# Reshaping a nanobody's contacts with tropinone reductase I

A glutamate projects from a helix of tropinone reductase I, at one end of a site that runs across neighbouring strands to a lysine on another helix. The binder facing this site was a 117-residue nanobody. All structures and outcomes here were computed, so nothing said about binding rests on an experiment.

Target sequence, possibly one domain of the enzyme: MTALVTGGTRGIGHAVVEELAELGATVYTCSRNEEALNKCLQEWSVKGFKVNGCVCDVSSRPQRVKLIQNVSSAFHGKLNILVSSITPM

Starting nanobody: QVQLVESGGGLVQAGGSLRLSCAASGITDGFDYMAWYRQDPGKQRALVARIESSGGPIYDDSVKGRFTISRDNAKNTVHLQMNSLKPEDTAVYYCNARDSDFNFLYWGQGTQVTVSS

Here is the predicted structure of the unmutated complex.
Amino acid sequence: MTALVTGGTRGIGHAVVEELAELGATVYTCSRNEEALNKCLQEWSVKGFKVNGCVCDVSSRPQRVKLIQNVSSAFHGKLNILVSSITPM
Amino acid sequence: QVQLVESGGGLVQAGGSLRLSCAASGITDGFDYMAWYRQDPGKQRALVARIESSGGPIYDDSVKGRFTISRDNAKNTVHLQMNSLKPEDTAVYYCNARDSDFNFLYWGQGTQVTVSS
Repeated sequence: MTALVTGGTRGIGHAVVEELAELGATVYTCSRNEEALNKCLQEWSVKGFKVNGCVCDVSSRPQRVKLIQNVSSAFHGKLNILVSSITPM
Repeated sequence: QVQLVESGGGLVQAGGSLRLSCAASGITDGFDYMAWYRQDPGKQRALVARIESSGGPIYDDSVKGRFTISRDNAKNTVHLQMNSLKPEDTAVYYCNARDSDFNFLYWGQGTQVTVSS
């Protein structure tokens, strides 16, 4: 089971990443906040979760397009779950 | 998939030296930066040193003049030369890197450094 969760370092996105990983999913996530993402990835690694993360600003269309292309390639086109977290204004 | 593997930790007397190494395995076009963090029991990880592909190194003030970070871009390897070690340098040391192409962040599993008085 493969998933992409945008905005996975706080709020609902963070909870979704942990729930999916706890169920055995391979999860990719992203955040524009590098420090927060780095901290989350370390904590998830200690828990044994299969989570990868990249620094990405999903409000930027070029970065969003690149994110989708990279994740699709990594999953060999077999993305099962997509969760998009809406960024506050 | 990229994996970071640390080595070189161990037990050393105060005033001694250790050299930590971290090698990246897997396919990658390189890293924007590679870094060392350390974590005392019950505390958050703290940056020790970072080295970018095209810049001078950055050190935490507590290790300046004692530690030297270096990288070998051809081997995707980063080193931390730790001299004049003190008991307060005792920690688990973690390798960290961000890849150049996709900004993925990676962590190693950590290596224990113990400095006895």

Numbering is sequential along each chain, with no antibody scheme applied. In the starting model, that glutamate, Glu34, met the binder's Tyr33 and Arg98. The nanobody's CDR3 loop paired its backbone with the target's Gly53 and Val55, while binder Asn96, Trp107 and Arg45 lay against the helix carrying target Asn38, Leu41 and Gln42. Every swap below is in the nanobody, and each variant was compared with the working design, meaning the best one up to that point.

## 1. p.Ser54Asp and p.Phe102Thr

With p.Ser54Asp in CDR2 and p.Phe102Thr in CDR3, the modelled interface improved. Position 54 had no steady target contact before or after. Phe102 had rested on the target's Lys66 and Asn70, whereas the smaller threonine touched only Asn70, and binder Asp101 gained a salt bridge to Lys66. Removing the ring may have opened access to the lysine, though neither swap was tested alone. Both entered the working design.

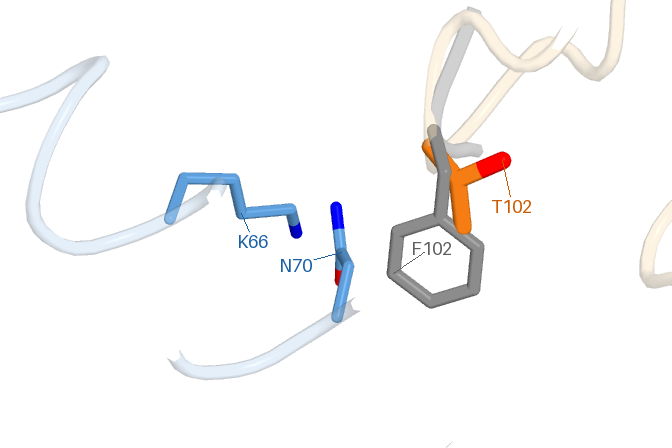
p.Phe102Thr beside target Lys66 and Asn70, with the old side chain gray, the new one orange and target residues blue. Here and below, any dashes link polar atoms that lie close in one sampled model; some don't hold up in repeat predictions, and the text doesn't count them.

## 2. p.Leu105Ile

The CDR3 swap p.Leu105Ile made the modelled interaction much weaker. Leucine had nestled among the target's Glu34, Leu37, Asn38, Leu41 and Val55, with its backbone hydrogen-bonded to Gly53. The isoleucine variant could not be placed reliably. Isoleucine branches closer to the backbone, which may have fitted poorly in this version of the loop. Leucine stayed.

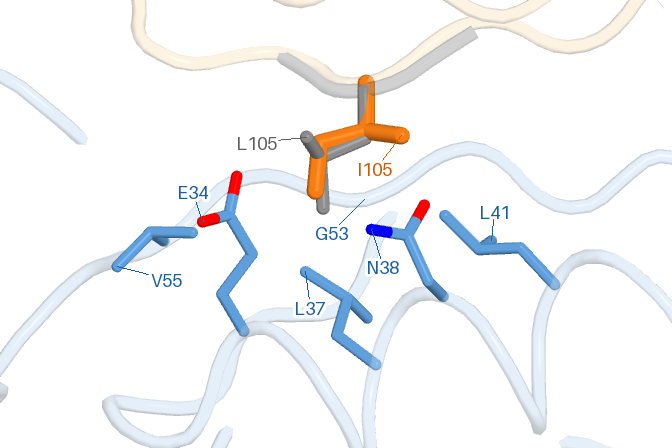
p.Leu105Ile among target Glu34, Leu37, Asn38, Leu41, Gly53 and Val55.

## 3. p.Phe104Val

After p.Phe104Val, the modelled interface was essentially unchanged. The CDR3 phenylalanine had covered the target's Tyr28, Gly53 and Cys54. Valine reached only Cys54, and binder Gln1 lost a hydrogen bond to Tyr28. The ring apparently contributed less than its broad footprint suggested, but the swap was not adopted.

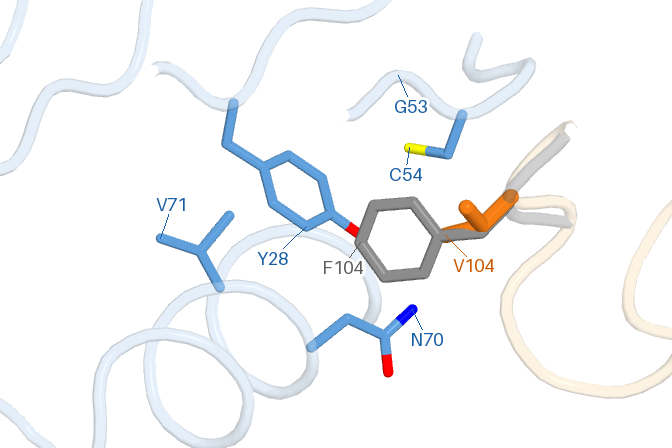
p.Phe104Val near target Tyr28, Gly53, Cys54, Asn70 and Val71.

## 4. p.Tyr33His and p.Asn103Asp

Pairing p.Tyr33His in CDR1 with p.Asn103Asp in CDR3 left the modelled interaction about as strong as before. Histidine kept the hydrogen bond to target Glu34 but lost tyrosine's packing. Aspartate kept the backbone pairing and packing with target Val55 but, lacking an amide donor, gave up the side-chain bond to that backbone. New packing between binder Arg98 and Val55 may have compensated. Neither swap was kept.

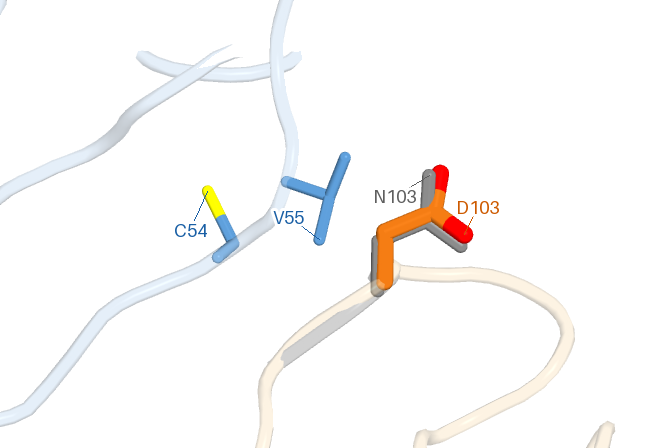
p.Asn103Asp next to target Cys54 and Val55.

## 5. p.Tyr33Asn and p.Arg98Gly

When p.Tyr33Asn and p.Arg98Gly were combined, the modelled interface deteriorated sharply, and no dependable binding position emerged. Both original side chains had pressed against target Glu34, tyrosine adding a hydrogen bond and arginine a salt bridge. Shortening one and removing the other probably left that carboxylate poorly partnered, although their shares of the loss cannot be separated. The variant was dropped.

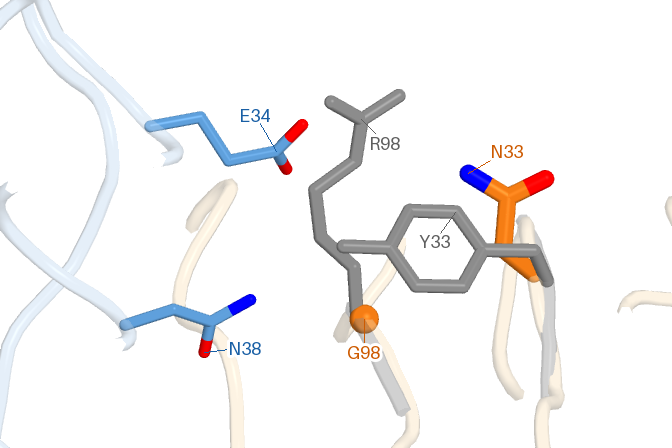
p.Tyr33Asn and p.Arg98Gly laid onto the earlier design's pose, with target Glu34 and Asn38.

## 6. p.Asn103Phe

With p.Asn103Phe, the modelled interaction became far weaker. Phenylalanine preserved the backbone pairing and packing with target Val55 but lost asparagine's side-chain hydrogen bond. Aspartate had lost that bond in variant 4 without an overall penalty, so a bulky nonpolar ring at the strand edge seems the likelier problem. Asparagine remained.

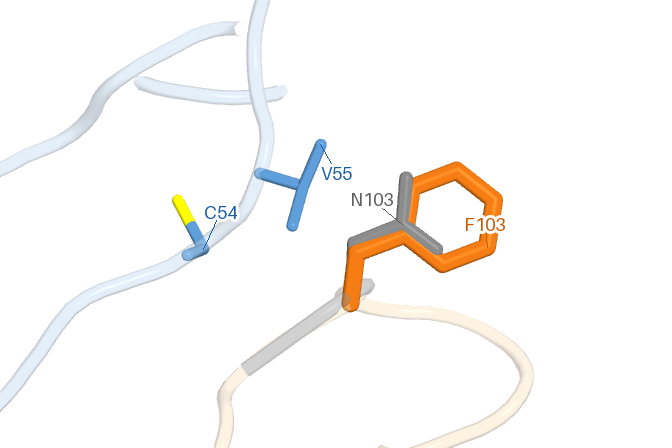
p.Asn103Phe alongside target Cys54 and Val55.

## 7. p.Leu105Met

Introducing p.Leu105Met caused a large deterioration in the modelled interface. Leucine had filled the space between the target's Leu37, Leu41 and Val55, and with methionine the complex had no trustworthy arrangement. Both side chains are hydrophobic, which suggests that the longer, more flexible shape was the difficulty. Leucine was retained.

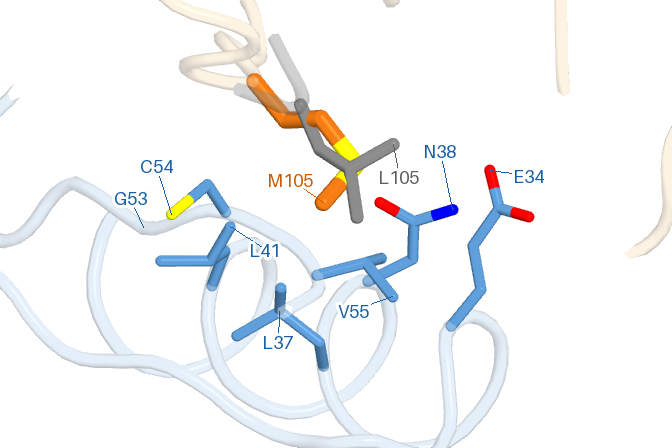
p.Leu105Met with target Glu34, Leu37, Asn38, Leu41, Gly53, Cys54 and Val55.

## 8. p.Tyr33Arg and p.Thr102Ser

Together, p.Tyr33Arg and p.Thr102Ser weakened the modelled interaction. Arginine formed a salt bridge with target Glu34 in place of tyrosine's hydrogen bond and packing. Serine still touched target Asn70, though it lacks threonine's methyl group. The extra charge pair evidently did not make up for whatever the two swaps cost, and both were discarded.

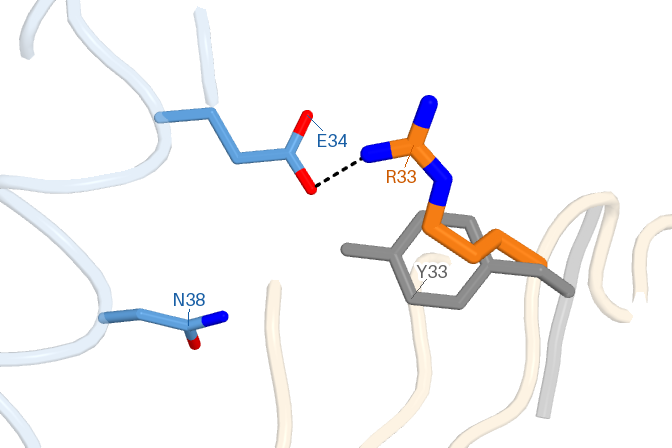
p.Tyr33Arg facing target Glu34 and Asn38.

## 9. p.Tyr33Asp and p.Phe104Arg

The variant carrying p.Tyr33Asp and p.Phe104Arg had a much weaker modelled interaction, and its placement on the target was uncertain. Aspartate put a negative charge where tyrosine had bonded to target Glu34. Arginine brought a long, charged side chain to where phenylalanine had lain over target Gly53 and Cys54. Either repulsion or crowding could account for the result, and the working design stood.

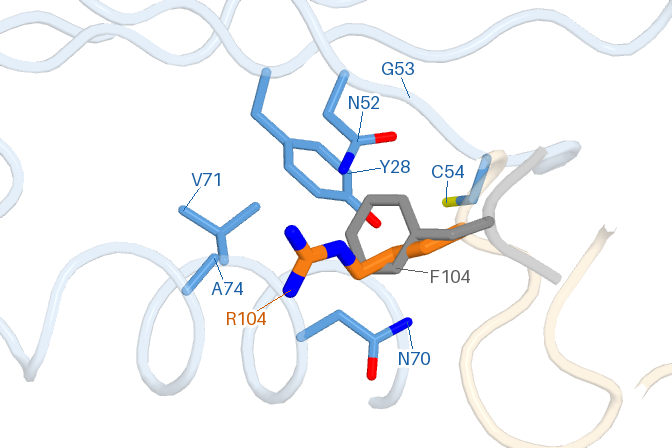
p.Phe104Arg with target Tyr28, Asn52, Gly53, Cys54, Asn70, Val71 and Ala74.

## 10. p.Asp101Gln and p.Phe104Asn

Combining p.Asp101Gln with p.Phe104Asn made little difference to the modelled interface. Neutral glutamine only grazed target Lys66, so the salt bridge disappeared. Asparagine left the target's Gly53 and Cys54 but touched and hydrogen-bonded to Tyr28, which lost its bond to binder Gln1. The backbone of binder Thr102 also gained a hydrogen bond to target Asn70. Gains and losses may have cancelled, and the pair was set aside.

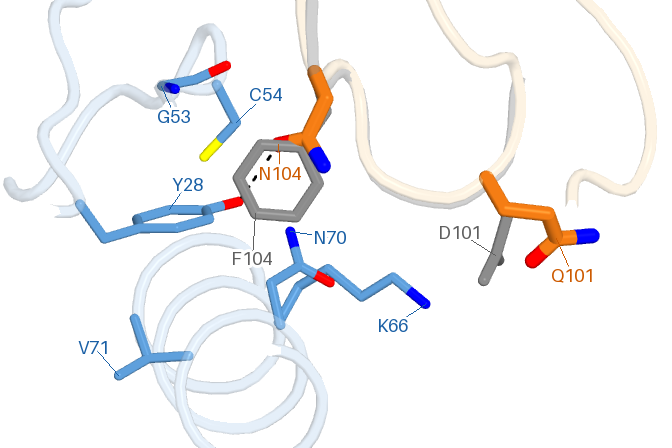
p.Asp101Gln and p.Phe104Asn with target Tyr28, Gly53, Cys54, Lys66, Asn70 and Val71.

## 11. p.Phe104Tyr

Adding a hydroxyl through p.Phe104Tyr made the modelled interface deteriorate badly. Tyrosine covered the same target residues, Tyr28, Gly53 and Cys54. Binder Gln1 lost its bond to Tyr28, but that had also happened in variants that held level, so the contacts do not explain the drop. There may simply have been no room for a longer side chain. Phenylalanine was kept.

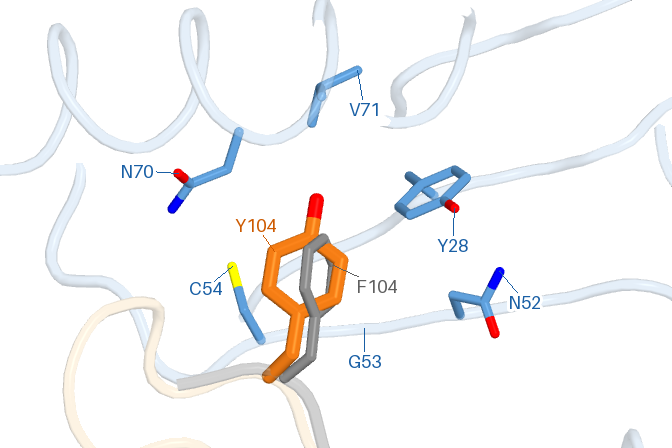
p.Phe104Tyr near target Tyr28, Asn52, Gly53, Cys54, Asn70 and Val71.

## 12. p.Tyr33Asn and p.Thr102Leu

The modelled interaction got weaker with p.Tyr33Asn and p.Thr102Leu. The short asparagine scarcely reached target Glu34, losing tyrosine's hydrogen bond and packing, while leucine still lay against target Asn70. Binder Phe104 picked up contact with target Asn52, and Gln1 again let go of Tyr28. Poorer coverage of Glu34 is a plausible cause, but leucine may have contributed. Neither went forward.

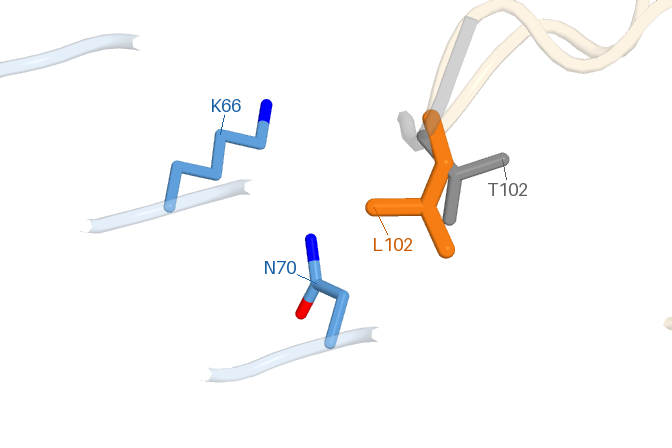
p.Thr102Leu beside target Lys66 and Asn70.

## 13. p.Phe104Ala

With p.Phe104Ala, the modelled interface improved. Alanine only brushed the target's Tyr28, Gly53 and Cys54, and the binder lost the hydrogen bonds from Gln1 to Tyr28 and from the Asn103 side chain to target Val55. However, the backbone of binder Thr102 gained one to target Asn70. A very small side chain may have let the loop settle more comfortably, in a way valine had not. Ala104 joined the working design.

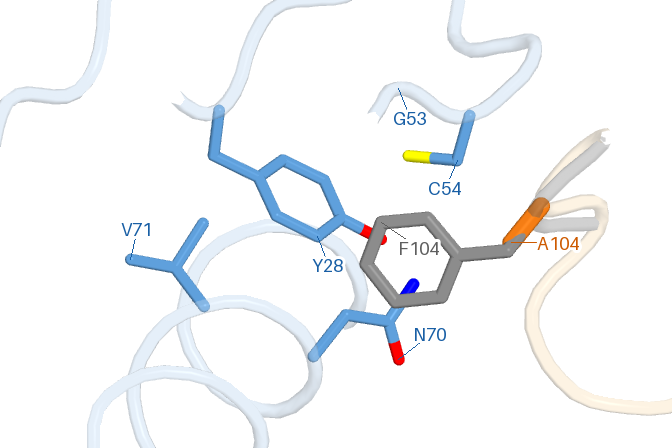
p.Phe104Ala with target Tyr28, Gly53, Cys54, Asn70 and Val71.

## 14. p.Thr102Phe and p.Asn103Glu

Under p.Thr102Phe and p.Asn103Glu, the modelled interaction weakened drastically, leaving no convincing docked structure. Threonine had bonded through its backbone to target Asn70, and asparagine had paired with target Val55. The swaps added bulk and negative charge to this stretch of CDR3. Phe102 had been compatible with docking in the starting design, which casts some suspicion on glutamate, but the surrounding loop had since changed. Both were rejected.

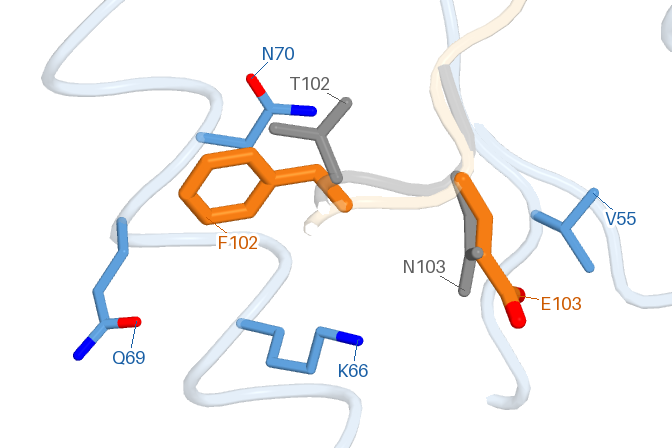
p.Thr102Phe and p.Asn103Glu near target Val55, Lys66, Gln69 and Asn70.

## 15. p.Arg98Ala

On its own, p.Arg98Ala made the modelled interface deteriorate severely. The salt bridge and packing against target Glu34 vanished, and alanine found no steady partner. Binder Leu105 also lost touch with Glu34. This single swap suggests that a long, positive side chain at CDR3 position 98 was central to holding the glutamate. Arginine stayed.

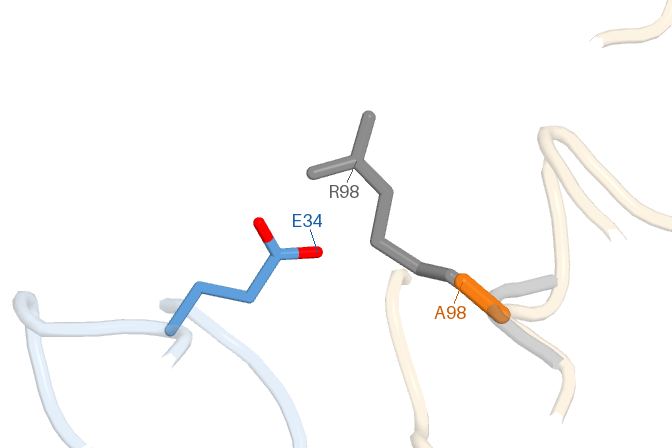
p.Arg98Ala opposite target Glu34.

## 16. p.Arg98Lys

The swap p.Arg98Lys strengthened the modelled interaction. Lysine made the same salt bridge and packing with target Glu34 as arginine, so the contacts alone do not account for the gain. Its slimmer tip may have fitted better between neighbouring side chains while still supplying the charge. Lys98 was carried forward.

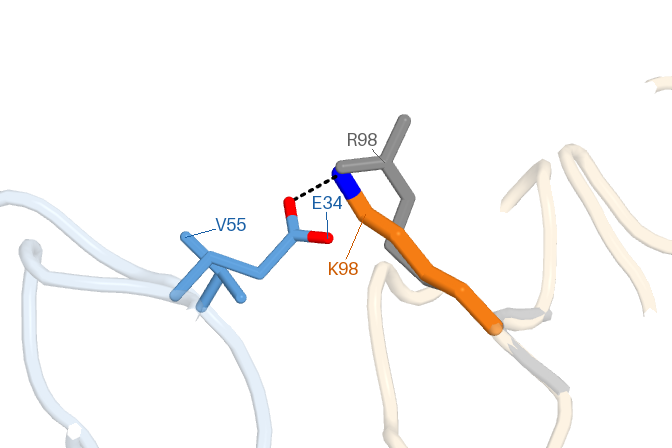
p.Arg98Lys with target Glu34 and Val55.

## 17. p.Tyr33Trp and p.Asn103Gln

When p.Tyr33Trp accompanied p.Asn103Gln, the modelled interface improved. Tryptophan, another aromatic hydrogen-bond donor, kept tyrosine's bond and packing with target Glu34. Glutamine preserved the backbone pairing and packing with target Val55. Elsewhere, binder Arg50 in CDR2 gained a salt bridge to Glu34, Lys98 reached Val55, and Ala104 settled against target Cys54, while binder Arg45 lost contact with target Lys39. Fuller enclosure of the glutamate may have helped, but the credit belongs to the pair. Both entered the working design.

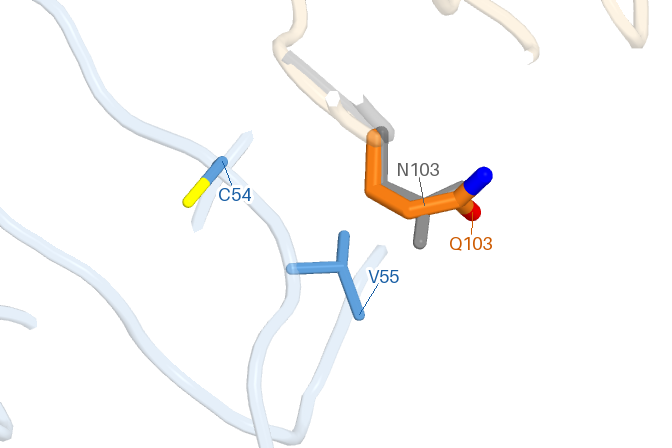
p.Asn103Gln next to target Cys54 and Val55.

## 18. p.Asp101Glu

Lengthening the acidic side chain with p.Asp101Glu left the modelled interaction much as it was. Glutamate formed the same salt bridge to target Lys66, whose flexible side chain could presumably meet either length. Aspartate was retained.

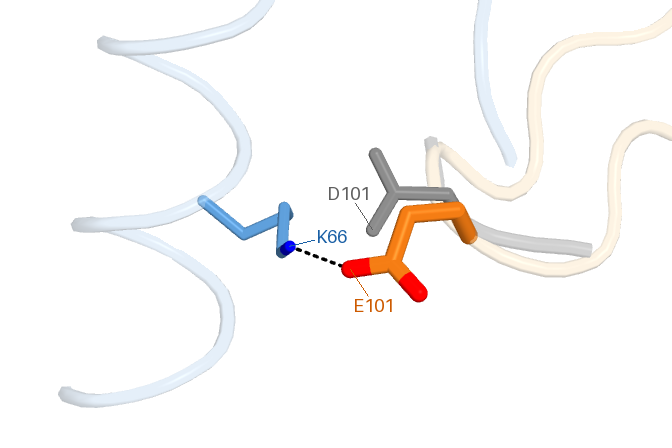
p.Asp101Glu facing target Lys66.

## 19. p.Leu105Ile

Repeating p.Leu105Ile on the updated working design produced no appreciable change in the modelled interface. Isoleucine kept the packing on target Leu37, Asn38 and Leu41 and the backbone bond to Gly53, although both it and binder Lys98 stopped packing against Glu34. The same swap had been very damaging in variant 2, so the intervening changes apparently made the interface more tolerant. Leucine stayed.

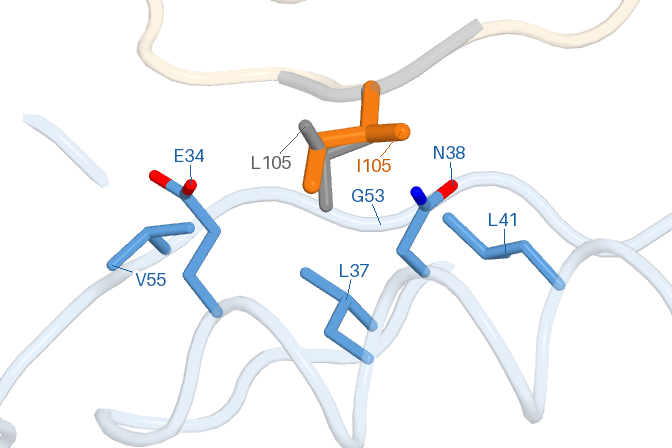
p.Leu105Ile among target Glu34, Leu37, Asn38, Leu41, Gly53 and Val55.

## What this target wants from a binder

The best design overall was variant 17, carrying p.Tyr33Trp, p.Ser54Asp, p.Arg98Lys, p.Phe102Thr, p.Asn103Gln and p.Phe104Ala. Its modelled interaction was far stronger than the starting nanobody's, and its interface was predicted with confidence.

Final nanobody: QVQLVESGGGLVQAGGSLRLSCAASGITDGFDWMAWYRQDPGKQRALVARIESDGGPIYDDSVKGRFTISRDNAKNTVHLQMNSLKPEDTAVYYCNAKDSDTQALYWGQGTQVTVSS

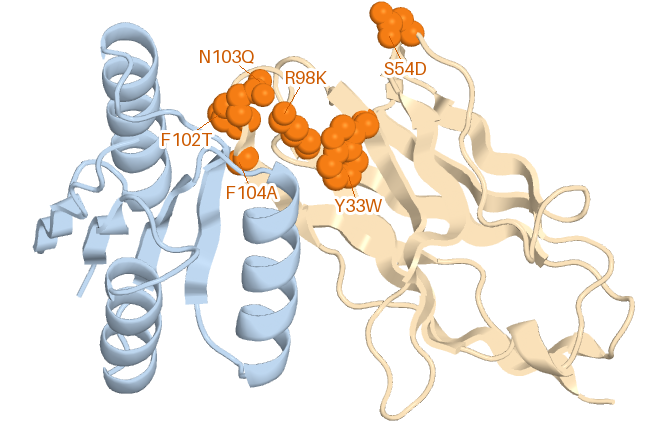
The final complex, with the target pale blue, the binder pale orange and side chains that differ from the start as orange spheres.

The predictions favored surrounding target Glu34 with positive charge and an aromatic hydrogen-bond donor. That meant lysine at binder position 98, ahead of arginine, with tryptophan or tyrosine at 33 and support from Arg50. Variants that stripped position 98, or put asparagine, aspartate or arginine at 33, all fared worse, though the swaps at 33 were never isolated.

Along the target strand, the models favored backbone pairing from binder 103 to Val55 and from 105 to Gly53, with an amide side chain at 103 and alanine at 104. Phenylalanine at 103 and tyrosine at 104 were costly. Leucine was the dependable choice at 105, against target Leu37 and Leu41. Methionine did poorly there, and isoleucine was tolerated only in the later background.

At the edge of the site, the favored design placed threonine at binder 102 against target Asn70 and an acid at 101 beside Lys66, although that salt bridge was not shown to be essential. Binder Asn96, Trp107 and Arg45 held the helix around target Asn38, Leu41 and Gln42 in both the starting and final models, but were never varied. Overall, the predictions favored a well-partnered glutamate and a CDR3 that lay along the strand without excess bulk.